User: What chemical problem does this site on the DUF427 domain-containing protein from Cuniculiplasma pose for a nanobody?

Target: MERTVIDYNKNDHKITVKTIDKHIKIISDGVVIVETDDALMLSEQGHGDTVYIPVRDAKLKYFKESSTKSTCPYKGTADYYSLNINGKEKKDAVWRYIKPSLDFIPIKDYMAFDPNSIERIEL

Starting nanobody: QVQLVESGGGLVQAGGSLRLSCAVSGRTGFLPSAGWFRQAPGKEREFVATIKWSSGNTLYADSVKGRFTISRDTAKNMVFLQMNSLKIEDTALYYCAVGKVYYYRLVTSESEYDYWGQGTQVTVSS

Backbone model:
Amino acid sequence: MERTVIDYNKNDHKITVKTIDKHIKIISDGVVIVETDDALMLSEQGHGDTVYIPVRDAKLKYFKESSTKSTCPYKGTADYYSLNINGKEKKDAVWRYIKPSLDFIPIKDYMAFDPNSIERIEL
Amino acid sequence: QVQLVESGGGLVQAGGSLRLSCAVSGRTGFLPSAGWFRQAPGKEREFVATIKWSSGNTLYADSVKGRFTISRDTAKNMVFLQMNSLKIEDTALYYCAVGKVYYYRLVTSESEYDYWGQGTQVTVSS
Repeated sequence: MERTVIDYNKNDHKITVKTIDKHIKIISDGVVIVETDDALMLSEQGHGDTVYIPVRDAKLKYFKESSTKSTCPYKGTADYYSLNINGKEKKDAVWRYIKPSLDFIPIKDYMAFDPNSIERIEL
Repeated sequence: QVQLVESGGGLVQAGGSLRLSCAVSGRTGFLPSAGWFRQAPGKEREFVATIKWSSGNTLYADSVKGRFTISRDTAKNMVFLQMNSLKIEDTALYYCAVGKVYYYRLVTSESEYDYWGQGTQVTVSS
């Protein structure tokens, strides 16, 4: 059963984060880059869905730190990572909020994937 | 395992309306996409409509735009197809389908759906 872990609705802006509550595999360029039971799906007003996975379930060999940062007025400052799969780089395709704002503490230990960097998610 | 049961088909005069329902049972919860397809006698099964389970975003075949509406009830695990202004050429066996794979794009191909119902017949007469 999916569960809502964040239901943010302030400043005329809505963000909802829910558990997927299934074992999933995330595939990019034909490679399973994440396998987890604890994924979340974030839906933000004006945007499509974004999958979040626990940092602990990341396969470190696919991720390279980036100096890129960005600031979301709602979630805080994002730190970026690039995906490197079989020598092919997808720059800044991954981010996390290491010190998220108070309303977004539940995503602190998660990282998010750019939808364009993901081929599919198998459930 | 996931099971799909369509209902609501029948005989209706051209210009009339029908509402199809699809109950999704088994190992449910998060679903990627749900869709409706149809197959007329002697023709290949064709796409009708799709809905993203999480966002509710929809896409329709050109032949049904403005006449058909897909919707879902996430609490009851149901998918619906409201069919208005029915035409004789809408006569077909209508199938509900759900996917096992989440794609960020809207999905319109049979190969992107994994579980299928047995179908419900819609017959439109003049």

Advisor: The site mixes strands and loops, with hydrophobic side chains lying among acidic and basic ones. A binder has to cover the greasy surface while accommodating the charges beside it. All structures and effects here are computed, and none has been confirmed by experiment. Numbering is sequential along each chain, not by an antibody scheme.

User: What do K to M at position 100 and Y to F at position 104 do together?

Advisor: This CDR3 pair is computed to be favorable and becomes the reference. Binder F104 gives up tyrosine's hydrogen bond to the backbone of target V51, but now rests against that residue as well as D49, P115, I118 and I121. The mostly nonpolar patch may suit a plain ring. Binder M100 only grazes target L123, where lysine made a backbone hydrogen bond, and binder F30 loses its backbone bond to target K22. Neither change can be credited alone.

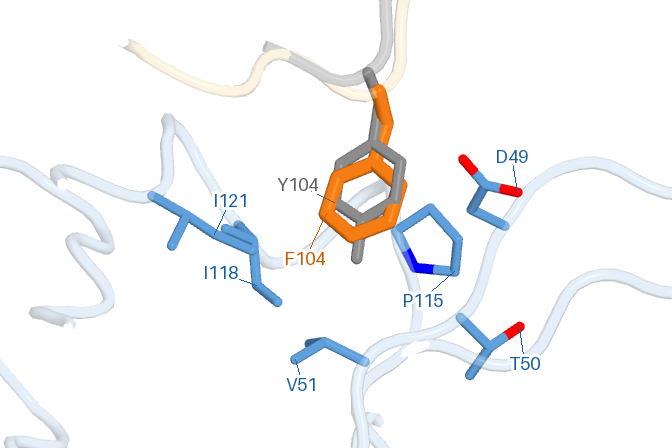
Y to F at position 104 near target D49, V51, P115, I118 and I121, with the old side chain gray, the new one orange and target residues blue. The close-ups each come from a single predicted structure, whose polar contacts are dashed; the text follows the consensus of the predictions, so the two can differ.

User: And F to L at position 104?

Advisor: It underperforms badly in silico, with no reliable placement on the target. Leucine is hydrophobic too, so the patch around target P115 and I121 probably needs the breadth of a ring.

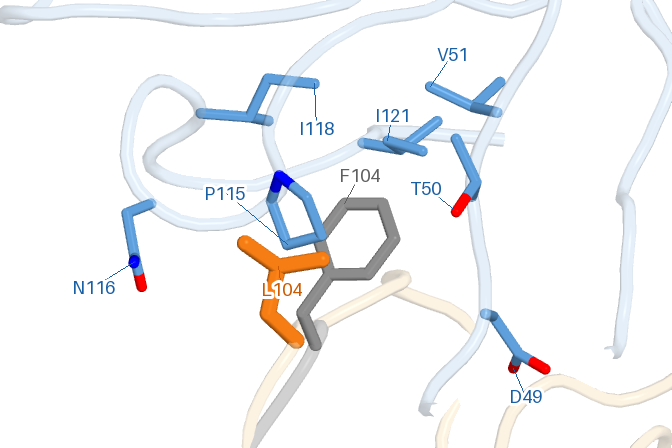
F to L at position 104, laid onto the reference pose near target V51, P115, I118 and I121.

User: What about G to S at position 29, in CDR1?

Advisor: The change is computed to be strongly unfavorable. Glycine brushes target K22, whereas serine lies against target M1. The loop may depend on glycine's backbone freedom, though the contacts don't establish that.

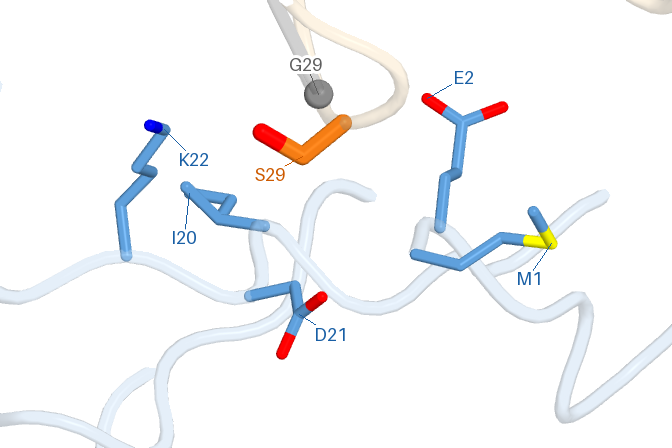
G to S at position 29, near target M1 and K22.

User: How does Y to Q at position 102 fare?

Advisor: This CDR3 mutant underperforms by a wide margin in silico, and its binding mode is uncertain. Binder Y102 lies across target M41, D49 and I121, hydrogen bonds to D49 and pairs backbones with I121. Glutamine can form hydrogen bonds but presumably cannot replace the ring's surface.

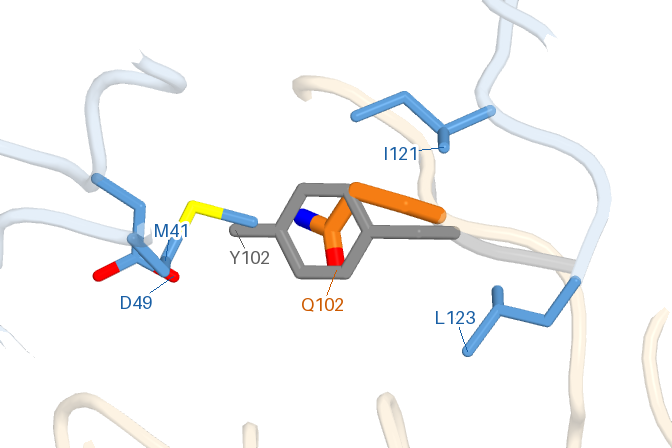
Y to Q at position 102, laid onto the reference pose near target M41, D49 and I121.

User: And Y to M at position 103?

Advisor: It is computed to be highly unfavorable, leaving no dependable complex. Binder Y103, also in CDR3, leans on target R120. An aromatic face can stack against arginine, which flexible methionine likely imitates poorly.

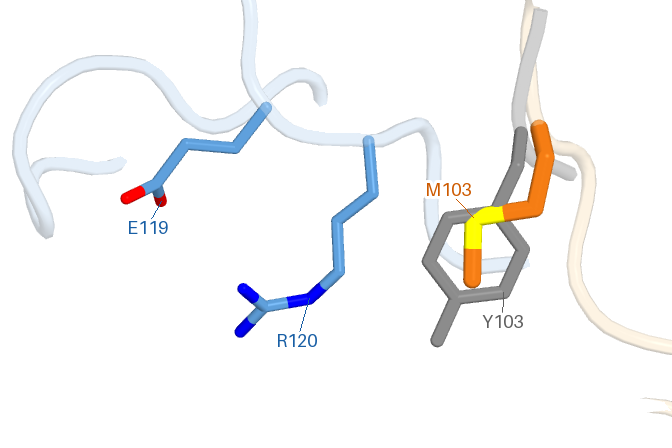
Y to M at position 103, near target E119 and R120.

User: What about T to A at position 28 with Y to M at position 102?

Advisor: The pair underperforms severely in silico and has no trustworthy pose. In the reference, binder T28 in CDR1 makes a backbone hydrogen bond with target K22. Methionine at 102 lacks the ring and hydroxyl that meet target M41, I121 and D49. That could explain the loss, but alanine's share is unknown.

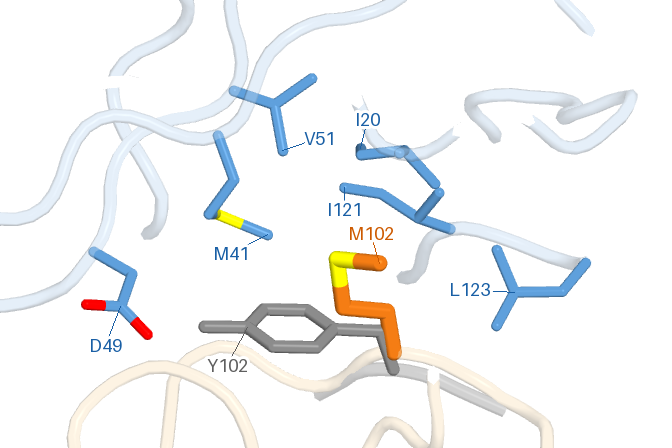
Y to M at position 102, near target M41, D49 and I121.

User: What does Y to H at position 102 do?

Advisor: It is computed to be very unfavorable, with the docking unresolved. Histidine is aromatic but shorter and more polar, so it may be unable to cover target M41 and I121 while reaching D49.

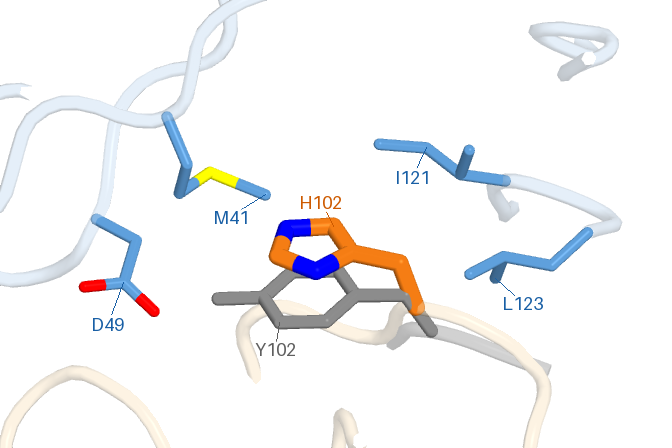
Y to H at position 102, laid onto the reference pose near target M41, D49 and I121.

User: And F to Q at position 30?

Advisor: In silico, this CDR1 mutant greatly underperforms and finds no convincing pose. Binder F30 nestles against target I20, M41 and L123, a hydrophobic cluster that probably offers little to a polar amide.

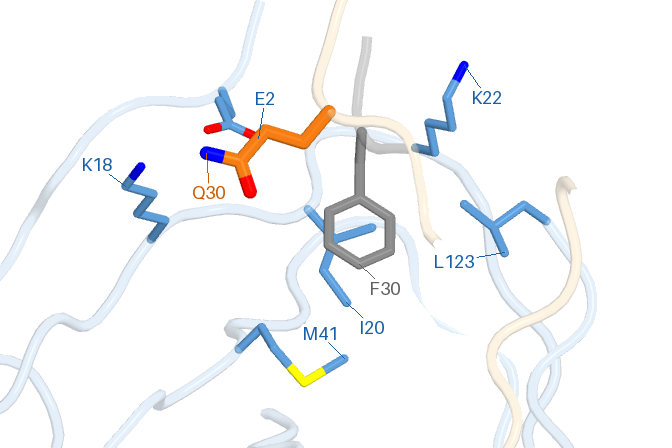
F to Q at position 30, laid onto the reference pose near target I20, M41 and L123.

User: How about S to E at position 54, in CDR2?

Advisor: That is computed to be strongly unfavorable. Serine hydrogen bonds to target D49. Glutamate instead forms a salt bridge with target K18 but comes close to the like charge of target E2. The new ion pair apparently cannot offset the repulsion and the lost bond.

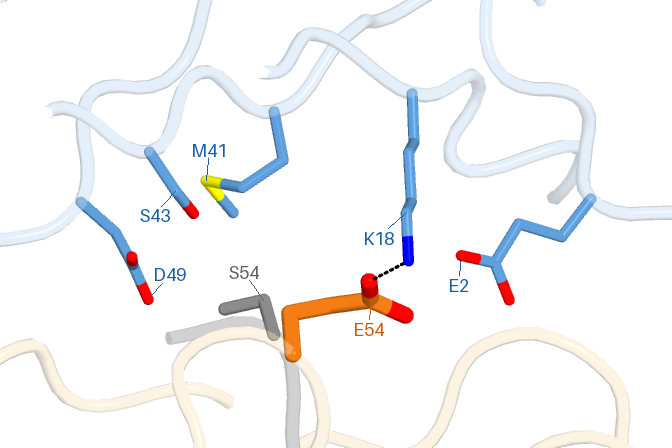
S to E at position 54, near target E2, K18 and D49.

User: And F to H at position 30?

Advisor: It underperforms heavily in silico, and its placement is unclear. Together with glutamine, this suggests that target I20, M41 and L123 need a nonpolar partner, and that a ring alone is insufficient.

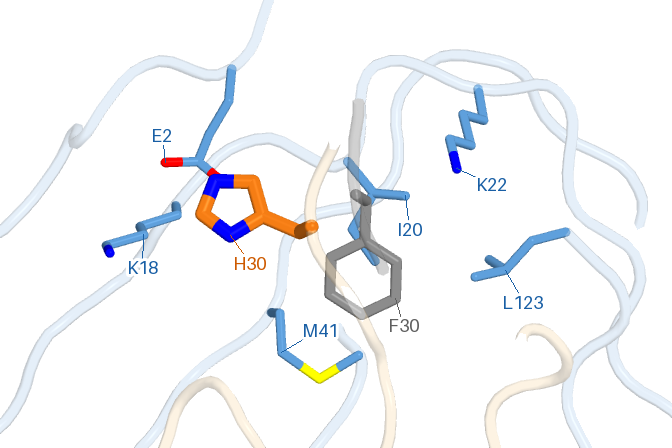
F to H at position 30, laid onto the reference pose near target I20, M41 and L123.

User: What about L to P at position 106?

Advisor: This outperforms in silico and is carried forward as the reference. Neither side chain makes lasting contact with the target, so the contacts don't explain the gain. Proline might stiffen CDR3 in a useful shape.

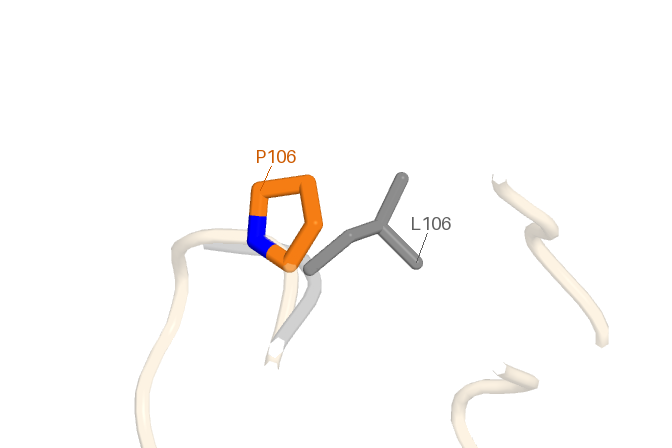
L to P at position 106, with no target residue close enough to be drawn.

User: And P to Y at position 32 with S to N at position 54?

Advisor: Together they are computed to be very unfavorable, with no credible pose. In the reference, binder P32 in CDR1 touches target L123 and binder S54 bonds to target D49. Larger side chains may crowd either spot, but their effects can't be separated.

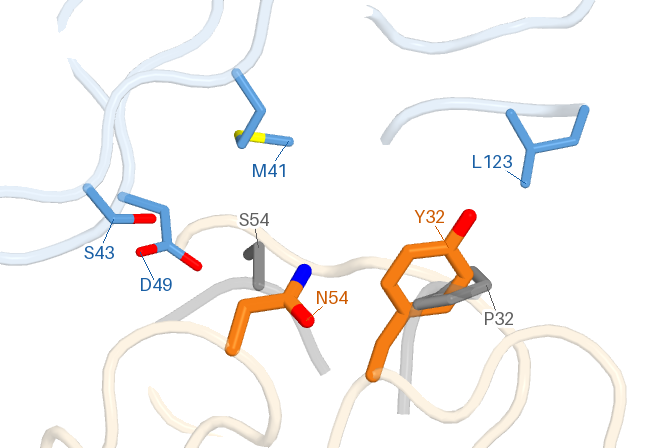
P to Y at position 32 and S to N at position 54, near target D49 and L123.

User: What does R to D at position 27 do?

Advisor: It is computed to be about neutral, so the reference stands. This CDR1 arginine has no persistent target contact, while aspartate forms a salt bridge with target K22. Binder F30 gains contact with target K22 but leaves M41, and binder T28 loses its backbone bond to target K22. These shifts may cancel out.

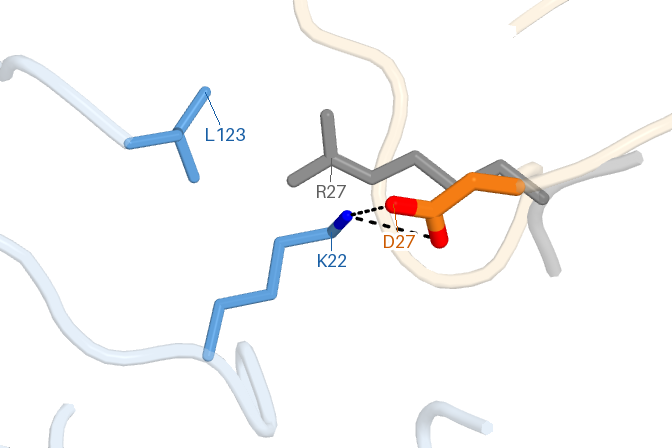
R to D at position 27, near target K22 and L123.

User: And S to T at position 55?

Advisor: This CDR2 mutant underperforms in silico. Serine skims target S43 and D49, and threonine skims only D49, while binder T28 loses its backbone bond to target K22. The extra methyl may nudge the binder, though such light contacts explain little.

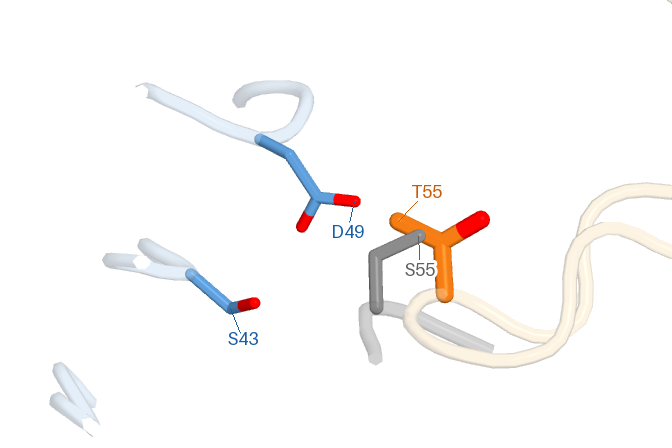
S to T at position 55, near target S43 and D49.

User: How does R to W at position 27 fare?

Advisor: It is computed to be favorable and becomes the reference. Tryptophan settles against target K22 and L123, where arginine had no stable partner. Its broad ring plausibly covers both the leucine and the hydrocarbon stretch of the lysine.

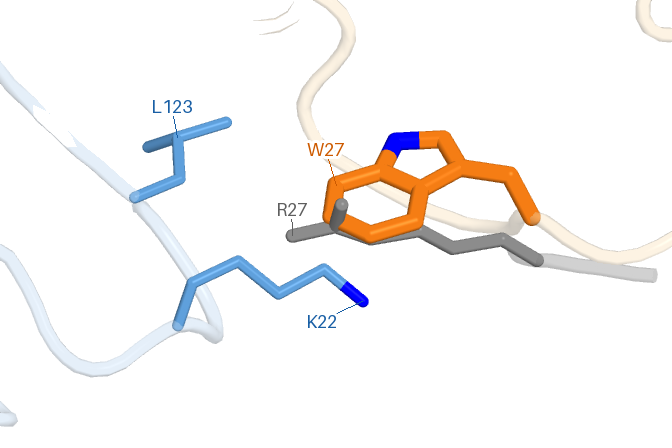
R to W at position 27, near target K22 and L123.

User: And S to D at position 55?

Advisor: In silico, it underperforms. Serine's light touch on target S43 and D49 gives way to an aspartate pressed against D49, where the like charges probably repel. Along with threonine, this suggests the position prefers something small and neutral.

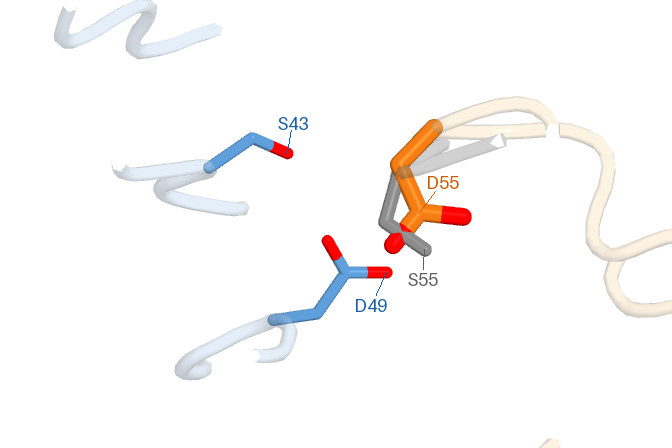
S to D at position 55, near target S43 and D49.

User: Which design comes out best overall?

Advisor: The one carrying R to W at position 27, K to M at 100, Y to F at 104 and L to P at 106. It far outperforms the starting nanobody in silico, and its interface is predicted with confidence.

Its sequence: QVQLVESGGGLVQAGGSLRLSCAVSGWTGFLPSAGWFRQAPGKEREFVATIKWSSGNTLYADSVKGRFTISRDTAKNMVFLQMNSLKIEDTALYYCAVGMVYYFRPVTSESEYDYWGQGTQVTVSS

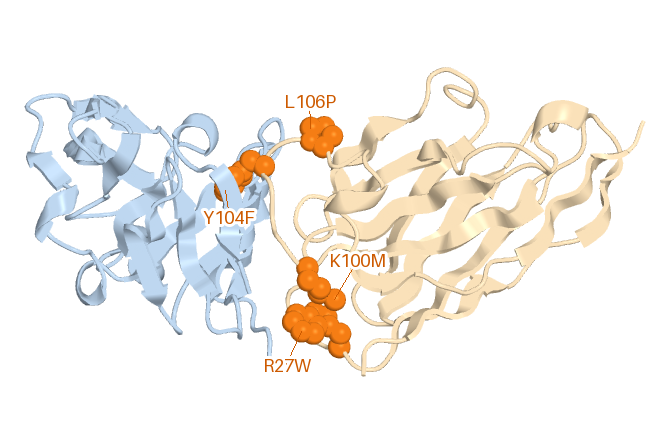
The final complex, with the target pale blue, the binder pale orange and side chains that differ from the start as orange spheres.

User: So what does this target want from a binder?

Advisor: The predictions favor an interface carried by aromatic rings. In CDR3, binder Y102 spans target M41 and I121 and bonds to D49, binder Y103 meets target R120, and binder F104 covers target V51, P115, I118 and I121. In CDR1, binder F30 supplies a nonpolar ring for target I20, M41 and L123, and binder W27 covers target K22 and L123.

Around these, they favor glycine at binder position 29, proline at 106, and serines at 54 and 55 beside target D49. They argue against swapping the central rings for aliphatic or more polar side chains, enlarging those serines, or placing acids near target D49 and E2.